Q: Which surface does this minibinder cover on its target, the YbhB/YbcL family Raf kinase inhibitor-like protein from Tracheophyta?

The target sequence is: MAQHVDYAHSPVLHKGHYHPLSEVQEFRLVSSAFHPDGRIPRKFTQEGQGSQRDESPPLEWYGVPDGTESLALIMQDPDAPDPNAPIVPWVHWVLTNIPPTLKGIPANFTTKDMDPKNEYAEIQEGVNDWKLPGYRGPNPPVGVHCYEFRLYALDCKLKLGHKATKDKVLDAIEGHVLGEALLIGHYGKDNFRRGRDSYVAPSLPSASGPGTPFVGK

The starting binder is: ESLEEEFEKRYEKMVEDFLTQLFKMIEMLLIMFLKRLKKLIESGEATEESVRELIRRYIKALILFSKAMINQFLEIEKEFMEEVEEAFQ

The two are predicted to dock like this:
Amino acid sequence: MAQHVDYAHSPVLHKGHYHPLSEVQEFRLVSSAFHPDGRIPRKFTQEGQGSQRDESPPLEWYGVPDGTESLALIMQDPDAPDPNAPIVPWVHWVLTNIPPTLKGIPANFTTKDMDPKNEYAEIQEGVNDWKLPGYRGPNPPVGVHCYEFRLYALDCKLKLGHKATKDKVLDAIEGHVLGEALLIGHYGKDNFRRGRDSYVAPSLPSASGPGTPFVGK
Amino acid sequence: ESLEEEFEKRYEKMVEDFLTQLFKMIEMLLIMFLKRLKKLIESGEATEESVRELIRRYIKALILFSKAMINQFLEIEKEFMEEVEEAFQ
């Protein structure tokens, strides 16, 4: 499925393709705060405490395709409200017009009151499914939910403004996507009345290496 | 103004914020429901059973999201009341 950048210049096997690591930079999205498929720390969720609550996580990306004029980010919960009976993906964060020269977004990000000369000021915070601008963190009502951070590299800049929704972004980027990167985190509400661990780790092999996810498999 | 008045204003703001977010969540679920219902009707798939099932799923979602939001508010309120108790020891 995840065929990478077009390898038309390489006469590889029809169904098998070769990716020499030294020649290909895959468009990748990671966070320094959690491993791919790992647990999102509580401070980045609605279940944080005090001043350490509901902050957007830090994001970093690599391998932005040549010709990219802007990036767009959509974070959503496809398991909402219940992974055993999901309805539609619930949108937590929409960002548009991310300059392609940026290599990431710092934690607790907002453009509110930002100096217009700031390199991040061009980014537009769209509307999540609470109808609020910017980030709103996980608060799954039941079970452990998957949270998808999807980053699109675009050959244009969008003119959607501060009311961009996921649907408006997806409509506007059709035919303009040069690359797509996906980071998945998990978070599950533990009923602390039970006194148990809030998260039973999936039986996944550990991601190799501390904190720098290699986007492979 | 007094410390008591300051805490009262903060509590009123907490409740206002909670209610505002609750209403926005309800509005979004209603919008999503109406969009899904429109698709059922336009596709010719609307039957008594399919509409009843759609209603059931969205009522369940409303209940679940509401419980999660209430629980979150109760945690914030607990933290606030602990701060109040500490200030008036």

A: Its two helices cover a surface made mostly of loops. The target offers a nonpolar patch of Pro81, Ile87, Val88, Pro141 and the strand residue Trp90, along with polar groups such as Gln46, Asp129, Lys131 and Arg136. All structures here are predicted, and each outcome comes from scoring their interfaces, with nothing measured.

Q: What does the first step, Q21W with A68H, do?

A: Binder Gln21 hydrogen-bonds to target Arg136, while Ala68 rests against target Pro141 and bonds through its backbone to Asn139. The variant is far inferior by the score, so the start remains the incumbent, the best design so far. No reliable pose emerges. Crowding by the larger rings is plausible, but neither mutation can be singled out.

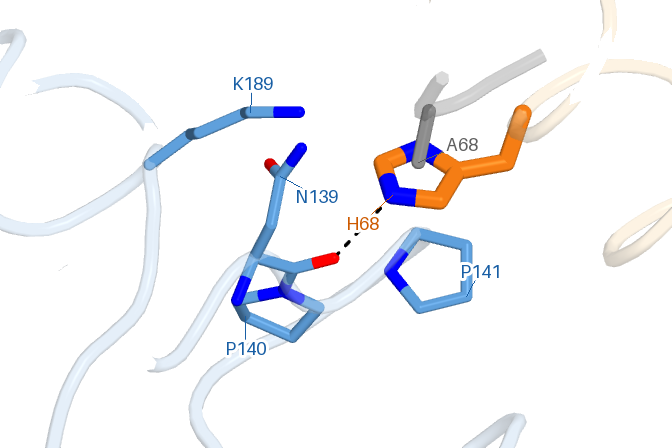
A68H is shown with the old side chain gray, the new one orange, and target Asn139, Pro140 and Pro141 blue. Only one of the repeated predictions is pictured each time, with dashes for its possible hydrogen bonds; the description keeps to bonds found in a majority of the models.

Q: What about R57V with A68S?

A: Binder Arg57 hydrogen-bonds to the backbone of target Pro86, and Ala68 lies by target Asn139 and Pro141. By the score, this pair is inferior. In a shifted pose, serine adds hydrogen bonding to target Asn139 and valine meets target Ile87. Losing the arginine's bond may outweigh those gains, though the serine could also be responsible.

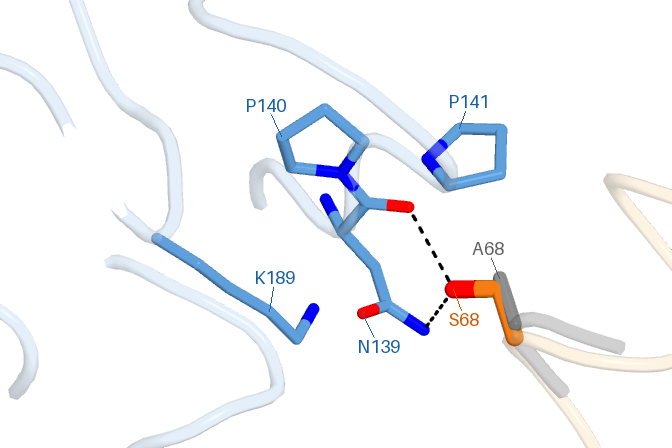
A68S appears beside target Asn139, Pro140 and Pro141.

Q: How does F65L fare?

A: Binder Phe65, on the second helix, lies against target Pro81 and Trp90. Leucine proves far inferior by the score. It keeps both partners and adds target Pro141 as the pose moves, so the contacts alone don't explain the drop. Its branched shape may fit poorly.

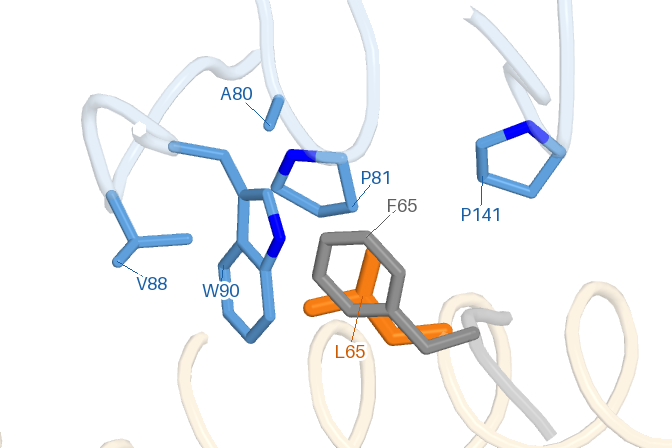
F65L is drawn among target Pro81, Val88, Trp90 and Pro141.

Q: And N71Y together with Q72A?

A: Binder Asn71 has no stable partner, whereas Gln72 leans on target Gln46 and hydrogen-bonds to its backbone. The result is inferior by the score. The pose shifts, tyrosine finds no lasting contact, and alanine only grazes target Gln46 and Asn139. The missing glutamine bond is the likelier cause.

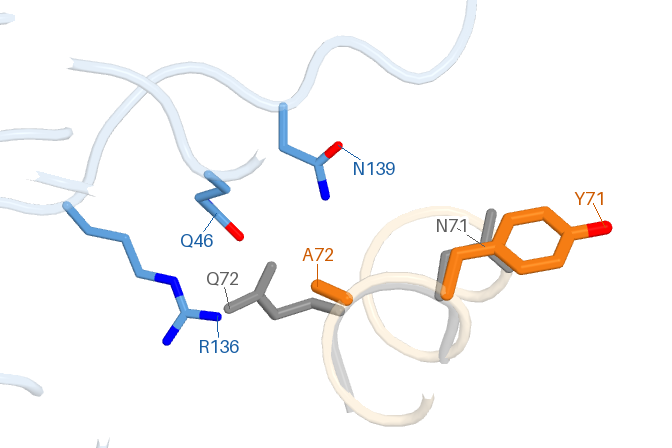
Q72A and N71Y are shown with target Gln46, Arg136 and Asn139, the old binder overlaid on the new pose.

Q: What happens with M25W?

A: Binder Met25, on the first helix, sits against target Trp90. Tryptophan here is far inferior by the score, and the binder cannot be placed with confidence. There is probably too little room for so large a ring.

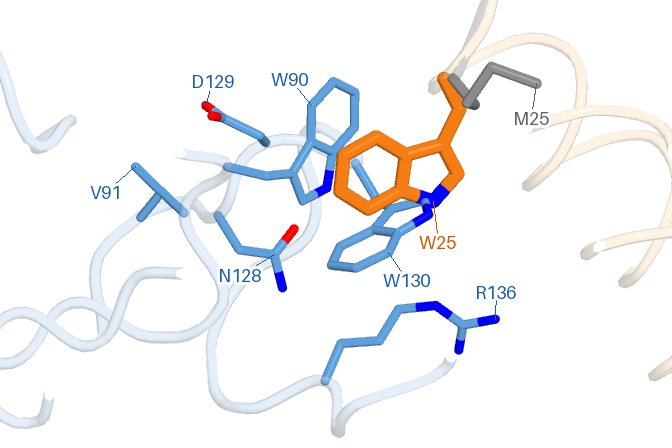
M25W is overlaid on the earlier design's pose, near target Trp90, Asp129 and Trp130.

Q: And M25L?

A: This replaces the same contact with target Trp90, and the score is about level, so methionine stays. Leucine still meets that ring, and in the shifted pose binder Gln72 gains a hydrogen bond to target Arg136. A medium-sized nonpolar side chain seems sufficient.

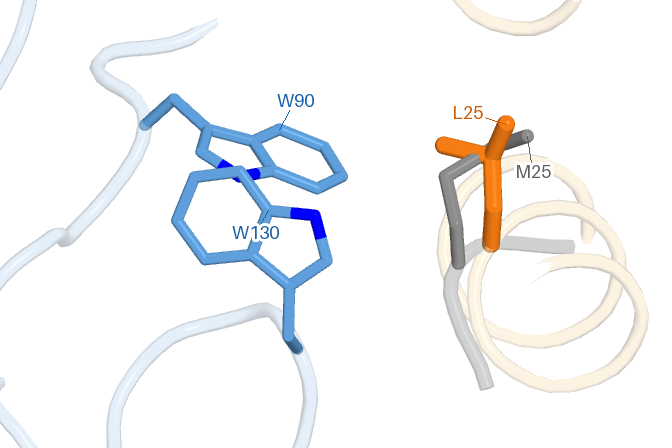
M25L appears with target Trp90 and Trp130.

Q: What does F65M do?

A: It removes the binder's phenyl ring from target Pro81 and Trp90. The variant is far superior by the score and becomes the incumbent. Methionine keeps both contacts while the pose adjusts: binder Lys24 reaches target Trp130, binder Leu29 meets target Val88, and binder Lys35 forms a salt bridge with target Asp167. A flexible, unbranched chain may settle here in a way that neither phenylalanine nor leucine can.

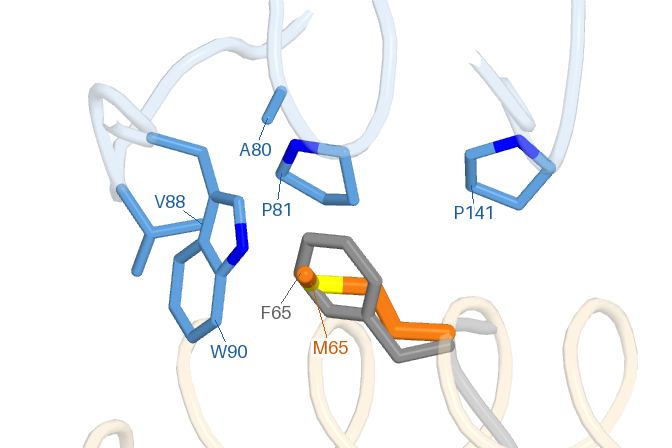
F65M is drawn among target Pro81, Val88, Trp90 and Pro141.

Q: How about M28T with M69E?

A: Binder Met28 touches target Trp90, Asp129 and Lys131, and binder Met69 touches target Trp130. Superior by the score, this pair is carried forward. Threonine stays against target Trp90 and hydrogen-bonds to the Asp129 backbone. Glutamate hydrogen-bonds to target Trp130 and forms a salt bridge with Arg136. The pose shifts, costing binder Glu27 its salt bridge to target Lys131. Matching the target's polar groups probably helps, though the credit can't be divided.

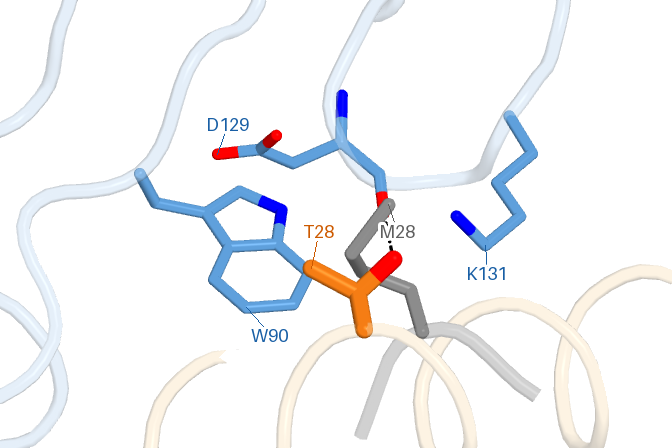
M28T is shown beside target Trp90, Asp129 and Lys131.

Q: What comes of M14W and E27M?

A: Binder Met14 makes no consistent contact, and Glu27 lies along target Lys131. The score hardly moves, and the incumbent stands. Tryptophan finds no partner and methionine just brushes the lysine, suggesting that neither position contributes much.

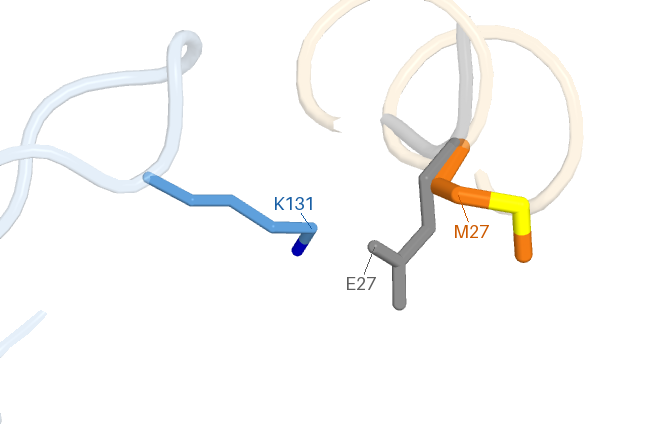
E27M appears next to target Lys131.

Q: And E69K with E79S?

A: Binder Glu69 engages target Trp130 and Arg136, while binder Glu79 pairs with target Arg53. This step is inferior by the score. Lysine hydrogen-bonds to target Gln46 but brings a positive charge near Arg136, and serine holds no contact. The lost salt bridges and added repulsion are likely reasons.

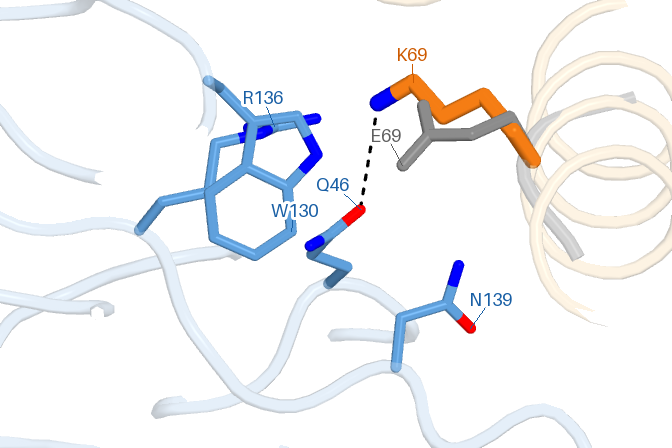
E69K is drawn with target Gln46, Trp130, Arg136 and Asn139.

Q: What does E79R do alone?

A: It gives up binder Glu79's salt bridge to target Arg53. By the score the two designs are comparable, so glutamate remains. Arginine bonds to the backbone of target Gly50 despite the like charge nearby. That salt bridge thus looks dispensable, which points to binder position 69 as the larger loss in the previous step.

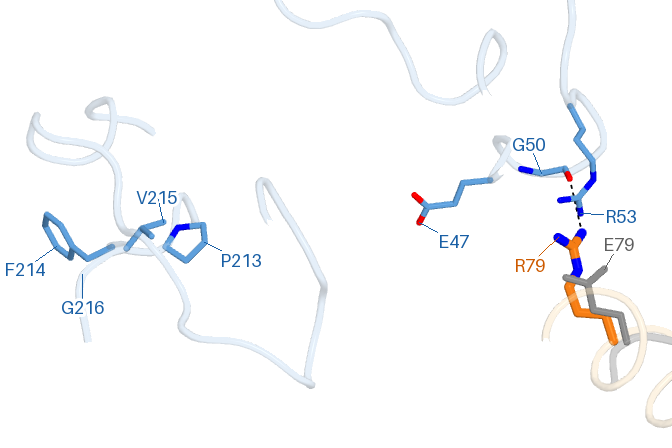
E79R is shown near target Glu47, Gly50 and Arg53.

Q: What about Q21R, K24N, I31E and R36D together?

A: Binder Gln21 touches target Leu132 and bonds to Arg136, and binder Lys24 lies against target Trp130 and Lys131. Binder Ile31 skims that lysine, while Arg36 bonds to the backbone of target Ile87. The combination is superior by the score, and all four enter the incumbent. Asparagine adds a hydrogen bond to the backbone of target Trp130, and glutamate forms a salt bridge with target Lys131. These gains may outweigh the new arginine's position against positively charged target Arg136 and the aspartate's faint contact with target Ile87. No single mutation is isolated.

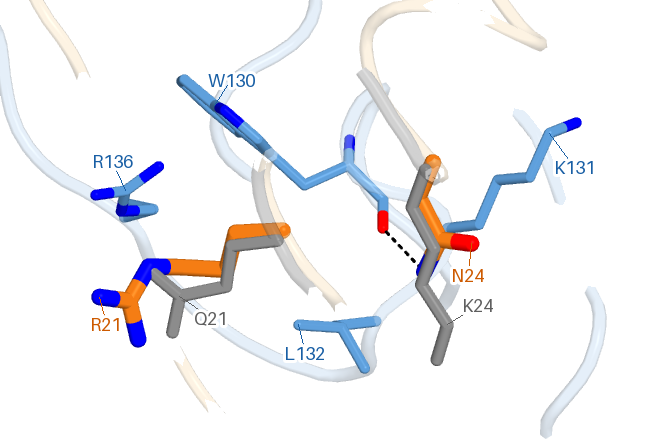
K24N and Q21R appear with target Trp130, Lys131, Leu132 and Arg136.

Q: How do T20D, R21W, T28D and D36M fare?

A: Binder Thr20 and Asp36 lightly touch target Leu132 and Ile87, respectively. Binder Arg21 rests on target Arg136, and Thr28 meets target Trp90 and the Asp129 backbone. The set comes out inferior by the score. Tryptophan spreads over target Trp130, Leu132 and Arg136, while binder positions 20 and 36 lose touch. Binder Asp28 pairs with target Lys131 but lacks the backbone bond and sits near negatively charged target Asp129, a plausible cost among several changes.

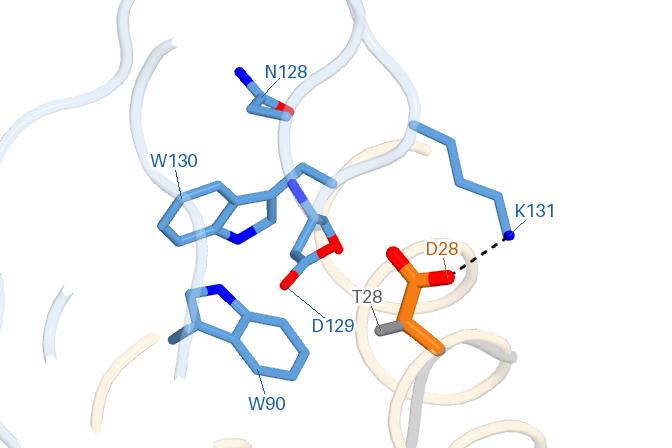
T28D is drawn beside target Trp90, Asp129 and Lys131.

Q: What happens with L64R?

A: Binder Leu64 contacts target Pro81, Pro141 and Val142. The score is essentially unchanged, and leucine stays. Arginine trades target Pro81 for a salt bridge with target Asp82, perhaps an even exchange.

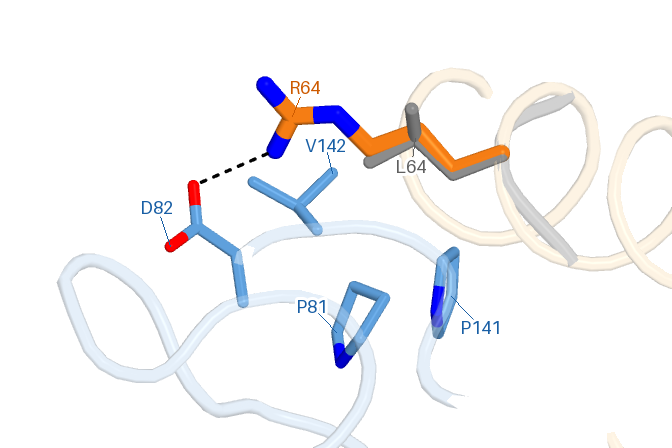
L64R is shown among target Pro81, Asp82, Pro141 and Val142.

Q: And A68L with E69D?

A: Binder Ala68 touches target Pro141 and has its backbone bond to Asn139, while binder Glu69 bonds to target Trp130 and Arg136. The score marks this variant as inferior. Leucine touches target Asn139, Pro140 and Pro141 without that backbone bond. Aspartate keeps the charge but loses the salt bridge, probably because it is too short. Either loss could matter.

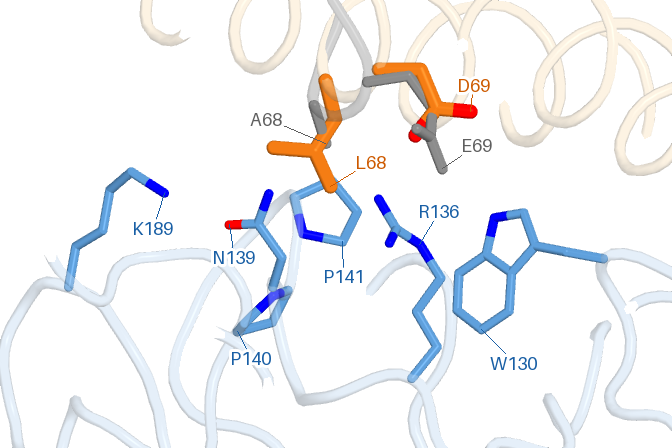
A68L and E69D appear with target Trp130, Arg136, Asn139 and Pro141.

Q: What do E1M, M32F, I59V and Q72N do?

A: Binder Glu1 and Ile59 have no regular partners. Binder Met32 covers target Val88 and Trp90, and Gln72 bonds to target Gln46 and Arg136. The variant roughly ties the incumbent and is not kept. Phenylalanine adds target Pro89, asparagine loses the glutamine's hydrogen bonds, and the other two remain unengaged. A gain might be masking a loss.

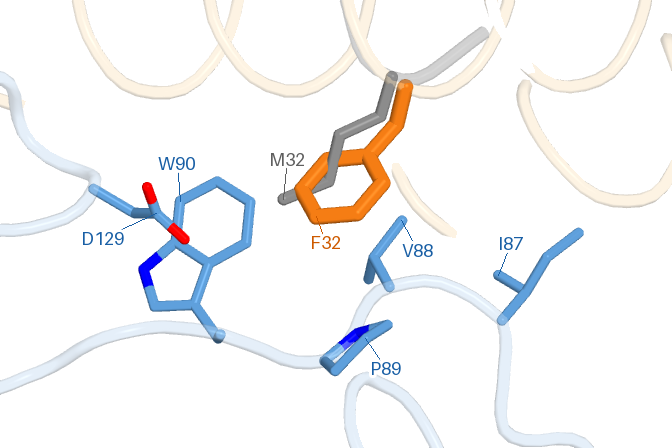
M32F is drawn against target Val88, Pro89 and Trp90.

Q: What about just E1M and M32F?

A: Again, only binder Met32 has partners, target Val88 and Trp90. This too is on a par with the incumbent, which stays. The ring reaches target Pro89 without evident benefit, so a masked loss looks unlikely, and Q72N seems tolerated in this background.

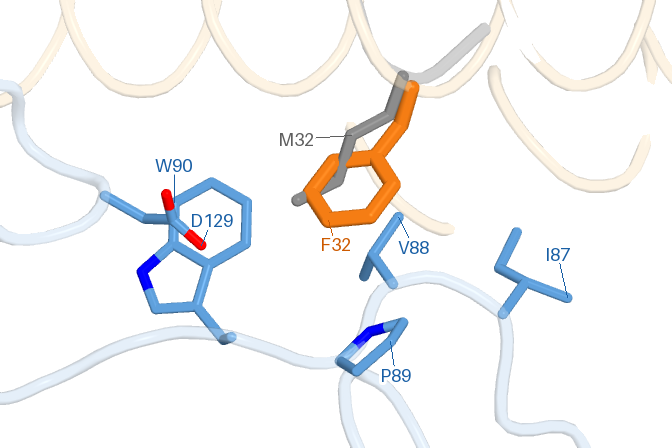
M32F is shown with target Ile87, Val88, Pro89 and Trp90.

Q: And M32N with I76L?

A: Binder Met32 lies on target Val88 and Trp90, and binder Ile76 on target Arg53. Neither superior nor inferior by the score, the pair is left out. Asparagine retains only target Val88, and leucine still meets target Arg53. Some contacts elsewhere disappear, including binder Gln72's bond to target Gln46, so the contacts don't readily explain the steady score.

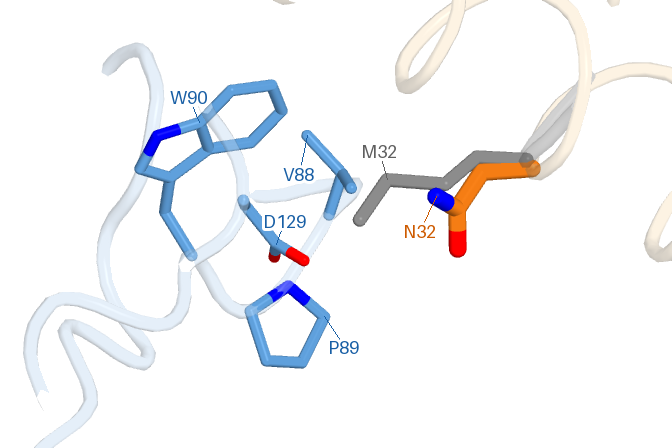
M32N appears near target Val88, Pro89 and Trp90.

Q: Which design is best overall?

A: The incumbent carrying Q21R, K24N, M28T, I31E, R36D, F65M and M69E is far superior to the start by the score, and its interface is predicted with confidence.

Its sequence is: ESLEEEFEKRYEKMVEDFLTRLFNMIETLLEMFLKDLKKLIESGEATEESVRELIRRYIKALILMSKAEINQFLEIEKEFMEEVEEAFQ

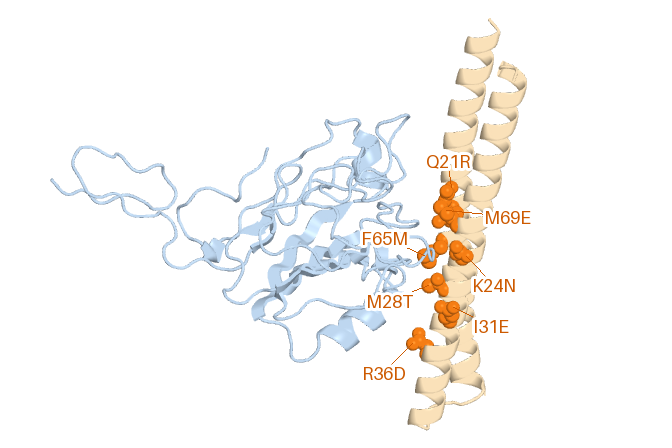
The whole final complex shows the target in pale blue and the binder in pale orange, with side chains that differ from the start as orange spheres.

Q: What does this target want from a binder?

A: The predictions favor medium-sized nonpolar side chains against target Trp90: methionine at binder position 65, the clearest single gain, and methionine or leucine at 25.

Around that core, they favor polar partners for the target's loops, although this evidence comes from combined mutations. Binder Thr28 and Asn24 bond to the target backbone, binder Glu69 reaches target Trp130 and Arg136, and binder Glu31 pairs with target Lys131. Binder Ala68 is the cautious choice, since every variant replacing it is inferior by the score, always with another mutation present. Binder positions 27, 32, 64 and 79 appear more forgiving.

The predictions argue against tryptophan at binder position 25 and leucine at 65 and, less certainly, against a negative charge at 28 or a positive or shortened side chain at 69.